# Fitting an antibody to an aromatic patch with charged edges

The target is a DUF1905 domain-containing protein from Microbacteriaceae. The site poses a mixed chemical problem. Its strands present a broad patch of tryptophan and phenylalanine, which calls for nonpolar side chains of the right size. Scattered around that patch are threonines, serines, an arginine and lysines, which offer hydrogen bonds and salt bridges. A binder has to satisfy both kinds of surface at once.

The binder is an antibody Fv, made of a VH and a VL chain. Both the structures and the verdicts on binding here are computed, the verdicts being derived from the modelled interfaces; nothing was measured.

Target sequence: MTGATHTFSAALWLWDFEGGTAWVFATLPERASDAIANVPRAPKPGFGSIRVDVILGGSRWSTSIFPDSKMGRYILPIKKAVRKAEGVDVDDTVEITVTTMD

Starting design: VH: DVQLQESGPGLVKPSQSLSLTCSVTGYSSTTDYLWSWIRQFPGNKLEWMGYIYEEVPIGFNPSLKSRFSITRDTSKNQFFLKLNSVTTEDTATYYCTRVELDIGGMDFWGQGTSVTVSS VL: DIQLTQTTSSLSASLGDRVTISCRASQDISNYLNWYQQKPDGTVKLLIYYASNLHSGVPSRFTASGSGRDYSLAISNLEQEDIATYFCQQYGSRPTTFGGGTKLEIK

Computed backbone of the complex, before any changes:
Amino acid sequence: MTGATHTFSAALWLWDFEGGTAWVFATLPERASDAIANVPRAPKPGFGSIRVDVILGGSRWSTSIFPDSKMGRYILPIKKAVRKAEGVDVDDTVEITVTTMD
Amino acid sequence: DVQLQESGPGLVKPSQSLSLTCSVTGYSSTTDYLWSWIRQFPGNKLEWMGYIYEEVPIGFNPSLKSRFSITRDTSKNQFFLKLNSVTTEDTATYYCTRVELDIGGMDFWGQGTSVTVSS
Amino acid sequence: DIQLTQTTSSLSASLGDRVTISCRASQDISNYLNWYQQKPDGTVKLLIYYASNLHSGVPSRFTASGSGRDYSLAISNLEQEDIATYFCQQYGSRPTTFGGGTKLEIK
């Protein structure tokens, strides 16, 4: 069964831990987040994360998106290796394609 | 078969930093698991400290405020705890754990390492 | 933060008995509750996830039930290896929290 595909633009943002390592995320826009959240699913034992395949420029990888209760949207971590390979960083707007695997 | 092993100093002086390493052996999928630190105080109380997914911290206990950090080196299959400005109240047994995303449970625990904060 | 209360801190029973350990949450946690066994040597093992699911390799004499705020773990046909402290954990809200533990001894 082929999962749904969502293409969107997002600005990369920084989650800065005091005393720790900062990390970079993209927030899925409201339309994509709602579409993913509204897929009927049985209650799952886990954390509500959704497995995705991601395309950003020439980079492709599998990971999970996590619900952010403050925003009502999903967040996607953007690995350092991907950021280096694509020459992107915090505050850049990038086009991202996610395909859900469930 | 997955195994987790904590390592680090057993004695730390107040106001210093505590650093611990969790070494993970055996295969684990990079996308299916979180990694976590738990501590157990004298008197058996368990306290969750934080979660890391891949190399991204995704949560921490607000009770630790800015003193705690969690990091992971995927090339060495290790993850780390740093706790700054320790006091005697940080005396505990520290456990590292693997958390299975699909079931939400800590399915493997290290054997624990005892840390005493004392002058 | 969600408090988990295990009102019985220590429990004595005989081999072959059935015991029940309770865990009450300060608010509805929607079955996001796990049970762990900590042996006297400190070894910790996941028994039950998501209120009632038996984790792989755990003997079927362990069962669990509950919903909302009230959860329980039952151990039937007690064996010597069941000497341990049992903890509930909720993960319905962050920070994830643990109950105070119930120590089981065999007389």

Residues are numbered sequentially along each chain. In the starting model, VH covers most of the site. Its CDR-H2 runs along the aromatic strands, while D32 and D102 form salt bridges with target R51. VL adds tyrosines around target P45. Each mutant below is compared with the best design so far.

## 1. VH L to S at position 34, with I to K at position 103

This mutant carries two swaps, one in CDR-H1 and one in CDR-H3. It is a much poorer predicted binder, so the starting design remains the best design so far. Before the swaps, L34 rests against target F47, while I103 only grazes P45 and G46. Afterwards, neither S34 nor K103 has a reliably modelled contact. Losing the nonpolar leucine beside an aromatic ring probably hurts, but the two swaps cannot be separated.

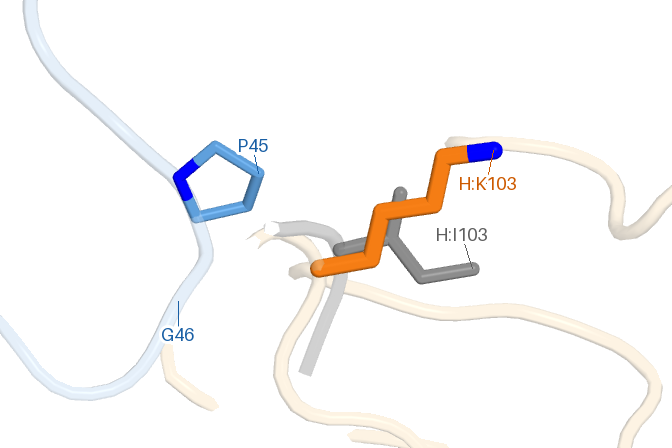
Close-up of the VH I to K swap at position 103, with the old side chain in gray, the new one in orange and target residues P45 and G46 in blue. Only one of the repeated predictions is pictured each time, with dashes for its possible hydrogen bonds; the text counts only contacts that most of the models share.

## 2. VH V to A at position 56

The swap trims a side chain in the middle of CDR-H2. Predicted affinity is higher, and this mutant becomes the best design so far. V56 touches target W23, F25 and P77; A56 keeps W23 and P77 but gives up F25. Nearby, Y53 gains a hydrogen bond to R51 and P57 reaches T21, although D102 loses its salt bridge with R51. A smaller side chain may simply suit this crowded aromatic spot better.

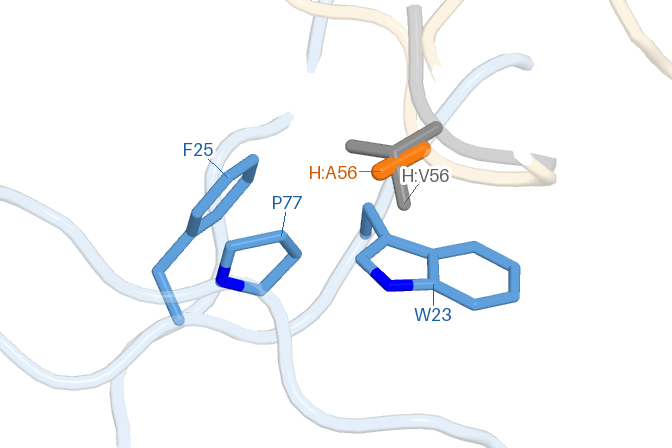
Close-up of the VH V to A swap at position 56, with target residues W23, F25 and P77.

## 3. VH A to M at position 56, with P to L at position 57

Two neighbors in CDR-H2 both become larger and more flexible. The calculation strongly disfavors the pair, and A56 and P57 stay. M56 still meets target W23 and P77, just as A56 does. L57 keeps only F17, where P57 also touches T21 and W23. The contacts lost are therefore at position 57, but since the swaps come together, neither can be blamed alone.

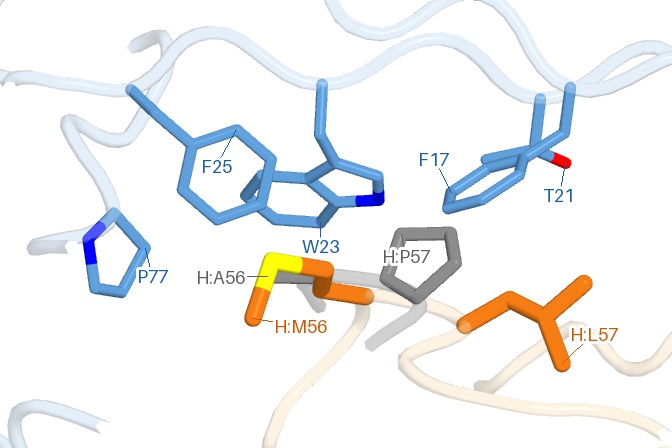
Close-up of the VH A to M swap at position 56 and P to L swap at position 57, with target residues F17, T21, W23, F25 and P77.

## 4. VH Y to L at position 53

Here an aromatic, hydrogen-bonding residue of CDR-H2 becomes a purely aliphatic one. The mutant is predicted to bind worse, and Y53 is kept. Y53 hydrogen-bonds to target R51 and S64 and lies against S64 and F66. L53 retains only F66, and the neighboring E54 loses its hydrogen bond to T63. Leucine has neither a ring nor a hydroxyl, so this result alone cannot say which of the two matters more.

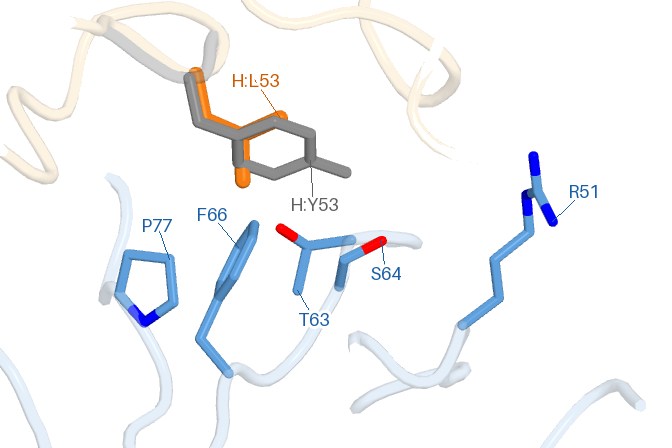
Close-up of the VH Y to L swap at position 53, with target residues R51, T63, S64, F66 and P77.

## 5. VH Y to F at position 53, with I to Q at position 103

The first swap removes a hydroxyl but keeps the ring; the second puts a polar side chain in CDR-H3. Predicted affinity increases, and both swaps are carried forward in the new best design so far. F53 gives up the tyrosine's hydrogen bonds yet still covers target S64 and F66. Q103 sits at the margin of P45 and G46, much as I103 does. Elsewhere, T31 now touches T63, I58 reaches F25, and D102 forms a salt bridge with K44. The ring at position 53 may count for more than its hydroxyl, though the gain belongs to the pair.

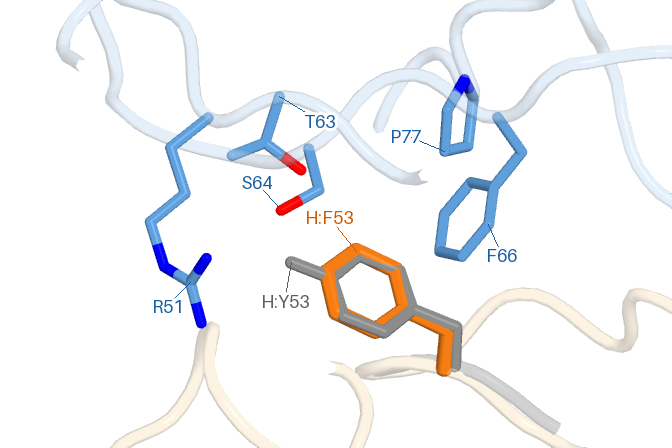
Close-up of the VH Y to F swap at position 53, with target residues R51, T63, S64, F66 and P77.

## 6. VH P to V at position 57, with I to V at position 58

Both swaps leave nonpolar side chains in CDR-H2. Even so, predicted affinity drops sharply, and P57 and I58 remain. P57 touches target T21 and W23, whereas V57 shifts to F17. I58 lies against F25 and F66, but the shorter V58 comes only marginally near W15. The backbone hydrogen bond from VH I70 to T21 disappears too. Valine may be too short to replace isoleucine here, but the pair leaves each swap's share unknown.

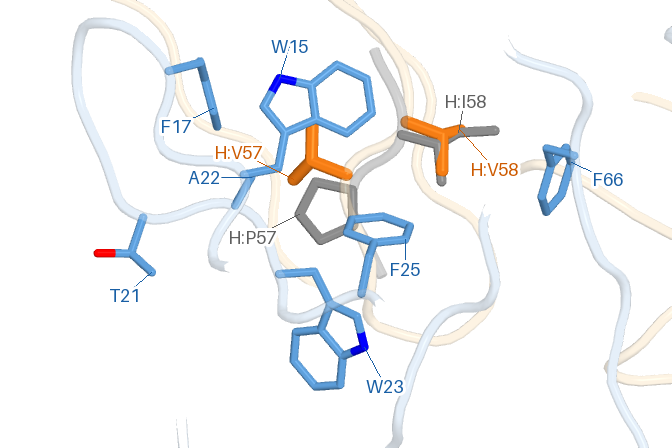
Close-up of the VH P to V swap at position 57 and I to V swap at position 58, with target residues W15, F17, T21, A22, W23, F25 and F66.

## 7. VH P to S at position 57

This time position 57 changes alone, from a rigid nonpolar residue to a small polar one. The mutant is a far poorer predicted binder, so the proline stays. S57 still touches target T21 but loses W23, and I58 next door loses F25. A small polar side chain is likely a weak substitute for proline beside a tryptophan.

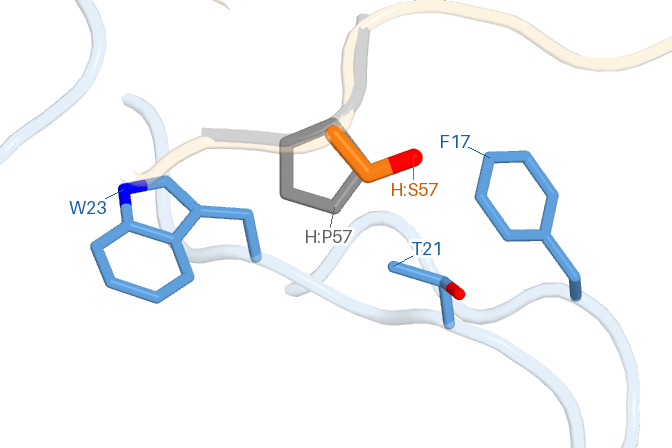
Close-up of the VH P to S swap at position 57, with target residues F17, T21 and W23.

## 8. VH D to G at position 32, with F to P at position 60

One swap deletes a charged side chain in CDR-H1; the other replaces an aromatic one late in CDR-H2. The calculation puts this mutant far below the best design so far, which is unchanged. D32 makes a salt bridge with target R51, and G32 cannot. P60 keeps F17 but drops T21. The salt bridge between D102 and K44 is lost as well. Removing a negative charge opposite an arginine is a plausible cost, though the proline may share the blame.

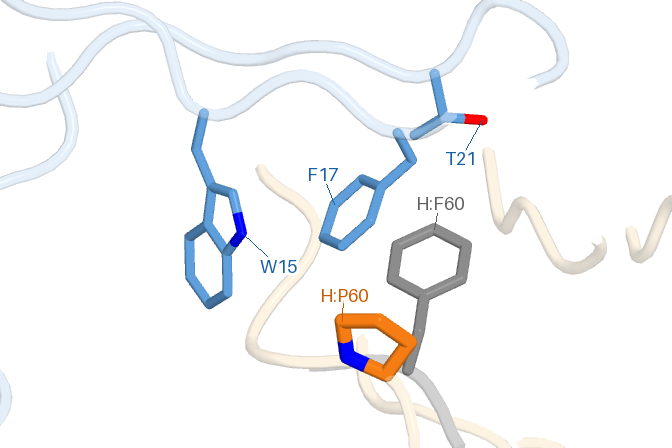
Close-up of the VH F to P swap at position 60, with target residues W15, F17 and T21.

## 9. VL Y to I at position 49

The swap falls in the VL framework, at the edge of the site. Predicted affinity is essentially unchanged, and Y49 is retained. Y49 rests against target P45, while I49 only brushes it. VH F53 and Q103 pick up contacts with P77 and P45, and VL Y91 loses G46. These small gains and losses may roughly cancel.

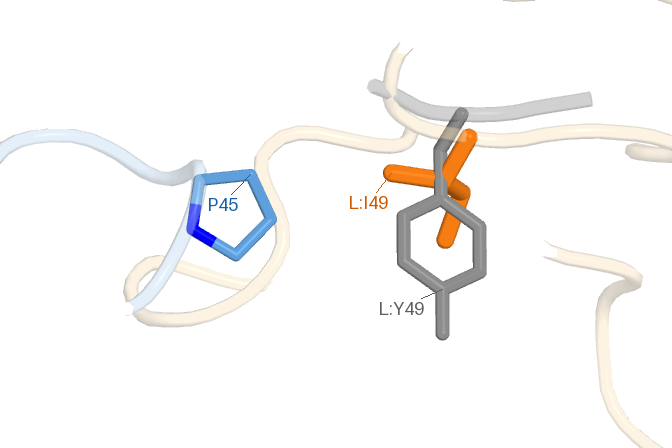
Close-up of the VL Y to I swap at position 49, with target residue P45.

## 10. VH F to L at position 53

Leucine returns to position 53, now replacing phenylalanine instead of tyrosine. The mutant is predicted to bind much worse, and F53 stays. L53 holds on to target F66 but loses S64. Around it, T31 loses its contact with T63, and E54 its hydrogen bond to the same residue. No side-chain hydroxyl is at stake this time, which points to the aromatic ring as the feature that matters.

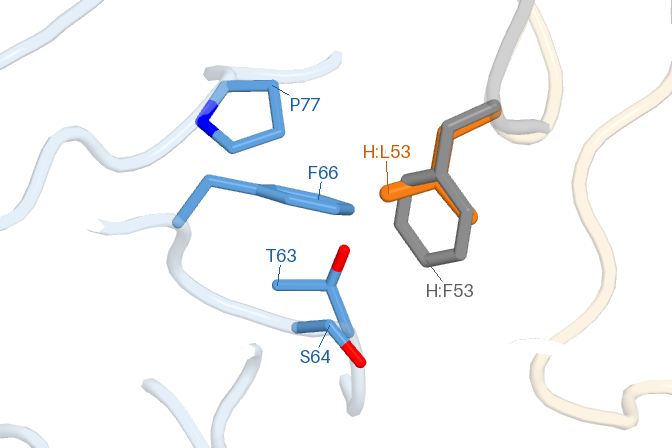
Close-up of the VH F to L swap at position 53, with target residues T63, S64, F66 and P77.

## 11. VH P to E at position 57

A negatively charged side chain takes the proline's place in CDR-H2. It is strongly disfavored by the calculation, and P57 is kept. The proline's contacts with target T21 and W23 have no dependable replacement, because E57 is not confidently placed against the target at all. A charge is probably costly to bury next to tryptophan.

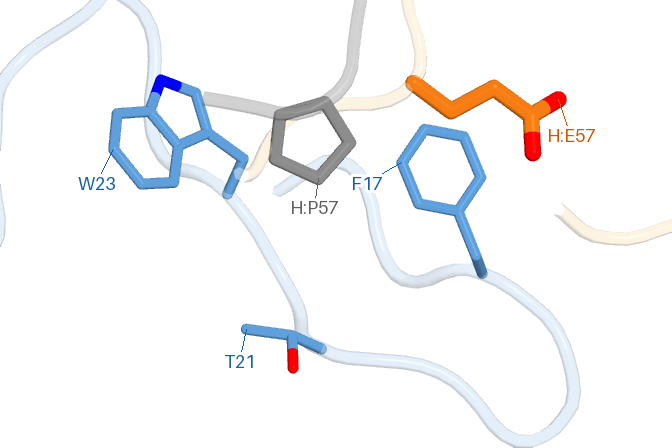
Close-up of the VH P to E swap at position 57, with target residues F17, T21 and W23.

## 12. VL R to T at position 94

This swap removes a long, positively charged side chain from CDR-L3. The mutant and the best design so far are predicted to bind about equally well, so R94 remains. R94 has only a marginal contact with target F47, and T94 has no steady one. VL Y91 trades G46 for F47. With so little contact at the start, there is little to lose.

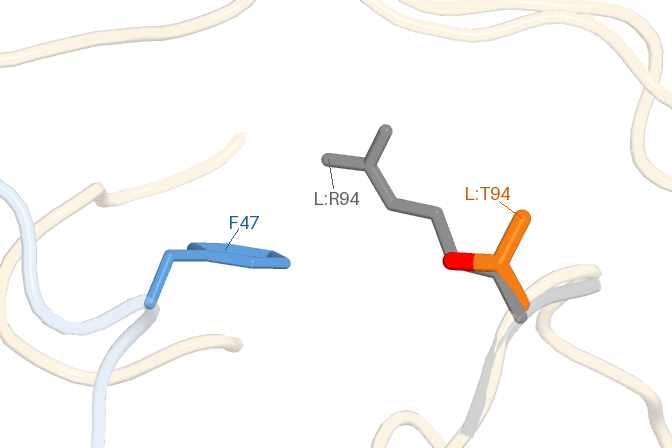
Close-up of the VL R to T swap at position 94, with target residue F47.

## 13. VH F to V at position 60

A large aromatic side chain in CDR-H2 becomes a compact aliphatic one. This is a better predicted binder, and V60 enters the new best design so far. F60 touches target F17 and T21; V60 keeps only F17, and the backbone hydrogen bond from I70 to T21 is lost. The contacts alone do not explain the gain. One possibility is that a smaller nonpolar side chain fits with less strain.

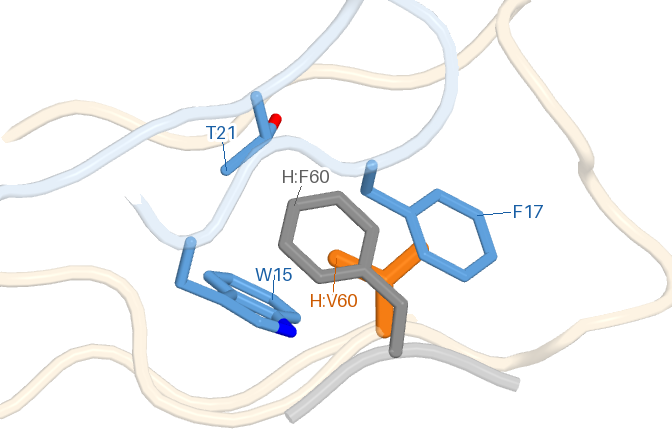
Close-up of the VH F to V swap at position 60, with target residues W15, F17 and T21.

## 14. VH L to R at position 34, with Q to I at position 103

CDR-H1 receives a positive charge, while position 103 returns to its original isoleucine. Predicted affinity falls heavily, and L34 and Q103 stay. L34 lies against target F47 and F66, but R34 keeps only F47. I103 is as marginal to P45 and G46 as Q103. Y51 also loses F47, and I58 loses F66. A charged side chain is probably a poor match for this aromatic pocket, though the mutant does not isolate it.

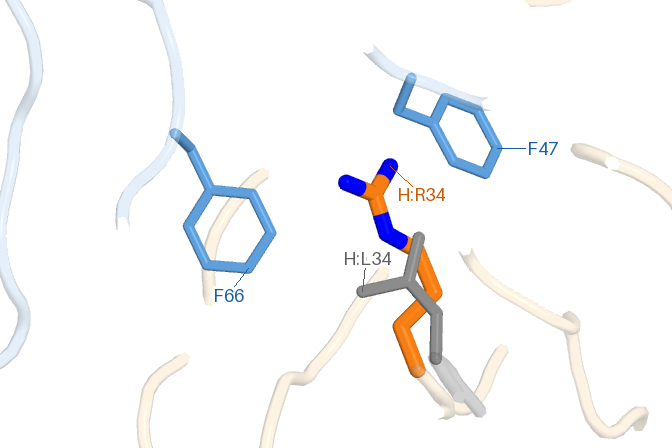
Close-up of the VH L to R swap at position 34, with target residues F47 and F66.

## 15. VH V to Y at position 60

Position 60 becomes aromatic again, now with a hydroxyl. The mutant is predicted to bind worse, and V60 is kept. Y60 actually touches more of the target, meeting both W15 and F17 where V60 meets F17 alone, and VH S69 gains T21. The contact list therefore does not account for the drop. Excess bulk is a reasonable guess, in line with the phenylalanine result.

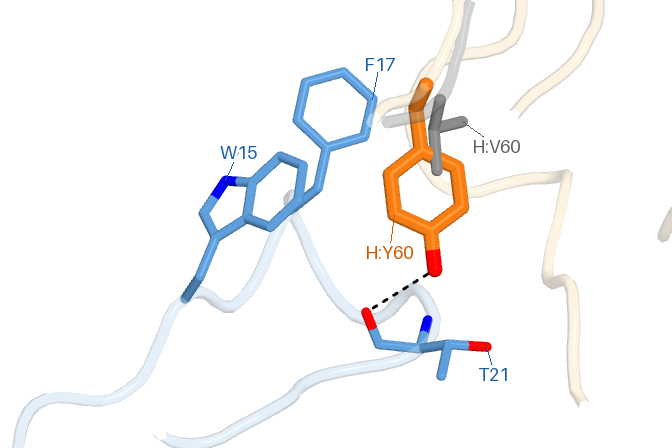
Close-up of the VH V to Y swap at position 60, with target residues W15, F17 and T21.

## 16. VH F to L at position 53, with V60 in place

The earlier leucine swap recurs, this time in a design that carries V60. Again it is a far poorer predicted binder, and F53 stays. L53 keeps target F66 and loses S64, while T31 and E54 both lose T63 and I58 loses F25. The preference for an aromatic ring seems to hold in this background too.

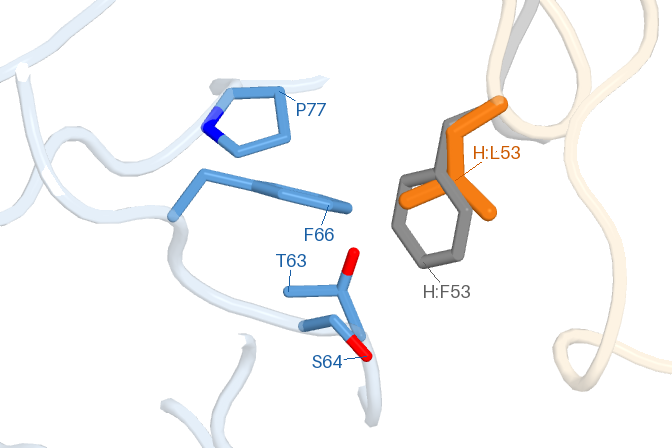
Close-up of the VH F to L swap at position 53, with target residues T63, S64, F66 and P77.

## The final design

The overall best is the mutant that introduced V60. It differs from the start at four VH positions: F53, A56, V60 and Q103. Its predicted affinity is far higher than that of the starting design.

Final design: VH: DVQLQESGPGLVKPSQSLSLTCSVTGYSSTTDYLWSWIRQFPGNKLEWMGYIFEEAPIGVNPSLKSRFSITRDTSKNQFFLKLNSVTTEDTATYYCTRVELDQGGMDFWGQGTSVTVSS VL: DIQLTQTTSSLSASLGDRVTISCRASQDISNYLNWYQQKPDGTVKLLIYYASNLHSGVPSRFTASGSGRDYSLAISNLEQEDIATYFCQQYGSRPTTFGGGTKLEIK

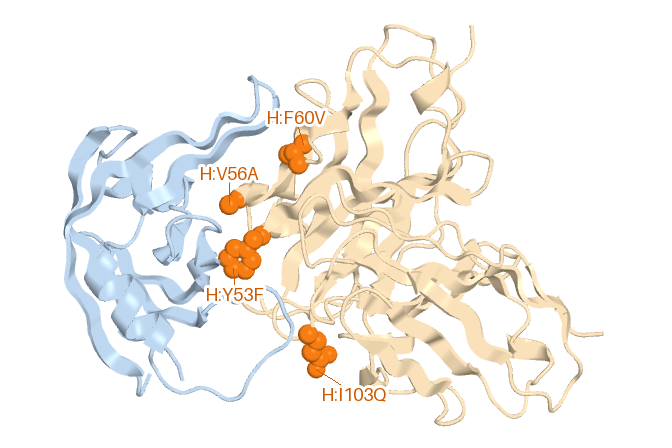
The whole final complex, with the target in pale blue, the binder in pale orange and the side chains that differ from the start as orange spheres.

## What this target wants from a binder

The predictions place most of the interface on VH, above all on CDR-H2. Position 53 favors an aromatic ring against target S64 and F66: leucine loses each time, and phenylalanine does well without tyrosine's hydroxyl, although it arrived together with Q103. Position 57 favors proline beside T21 and W23. Serine and glutamate each fail there alone, and leucine and valine fail in pairs.

Size matters as much as polarity. Alanine beats valine at position 56, near W23 and P77. At position 60, beside F17, valine beats both phenylalanine and tyrosine. More contact is not automatically better.

Other lessons are less certain, because the swaps came in pairs. L34 probably should stay nonpolar against F47 and F66, and I58 probably should keep its full length against F25 and F66. D32 is best left acidic to face R51, and D102 is modelled in salt bridges with both K44 and R51 in the final design, though it was never varied. Position 103 has only marginal contact, and its own effect remains unknown.

On VL, positions 49 and 94 tolerate the swaps tried, so they offer little leverage. What the predictions favor, then, is a compact, nonpolar CDR-H2 with an aromatic ring at 53, flanked by acidic residues. What they warn against is charge at position 57, and bulk at position 60.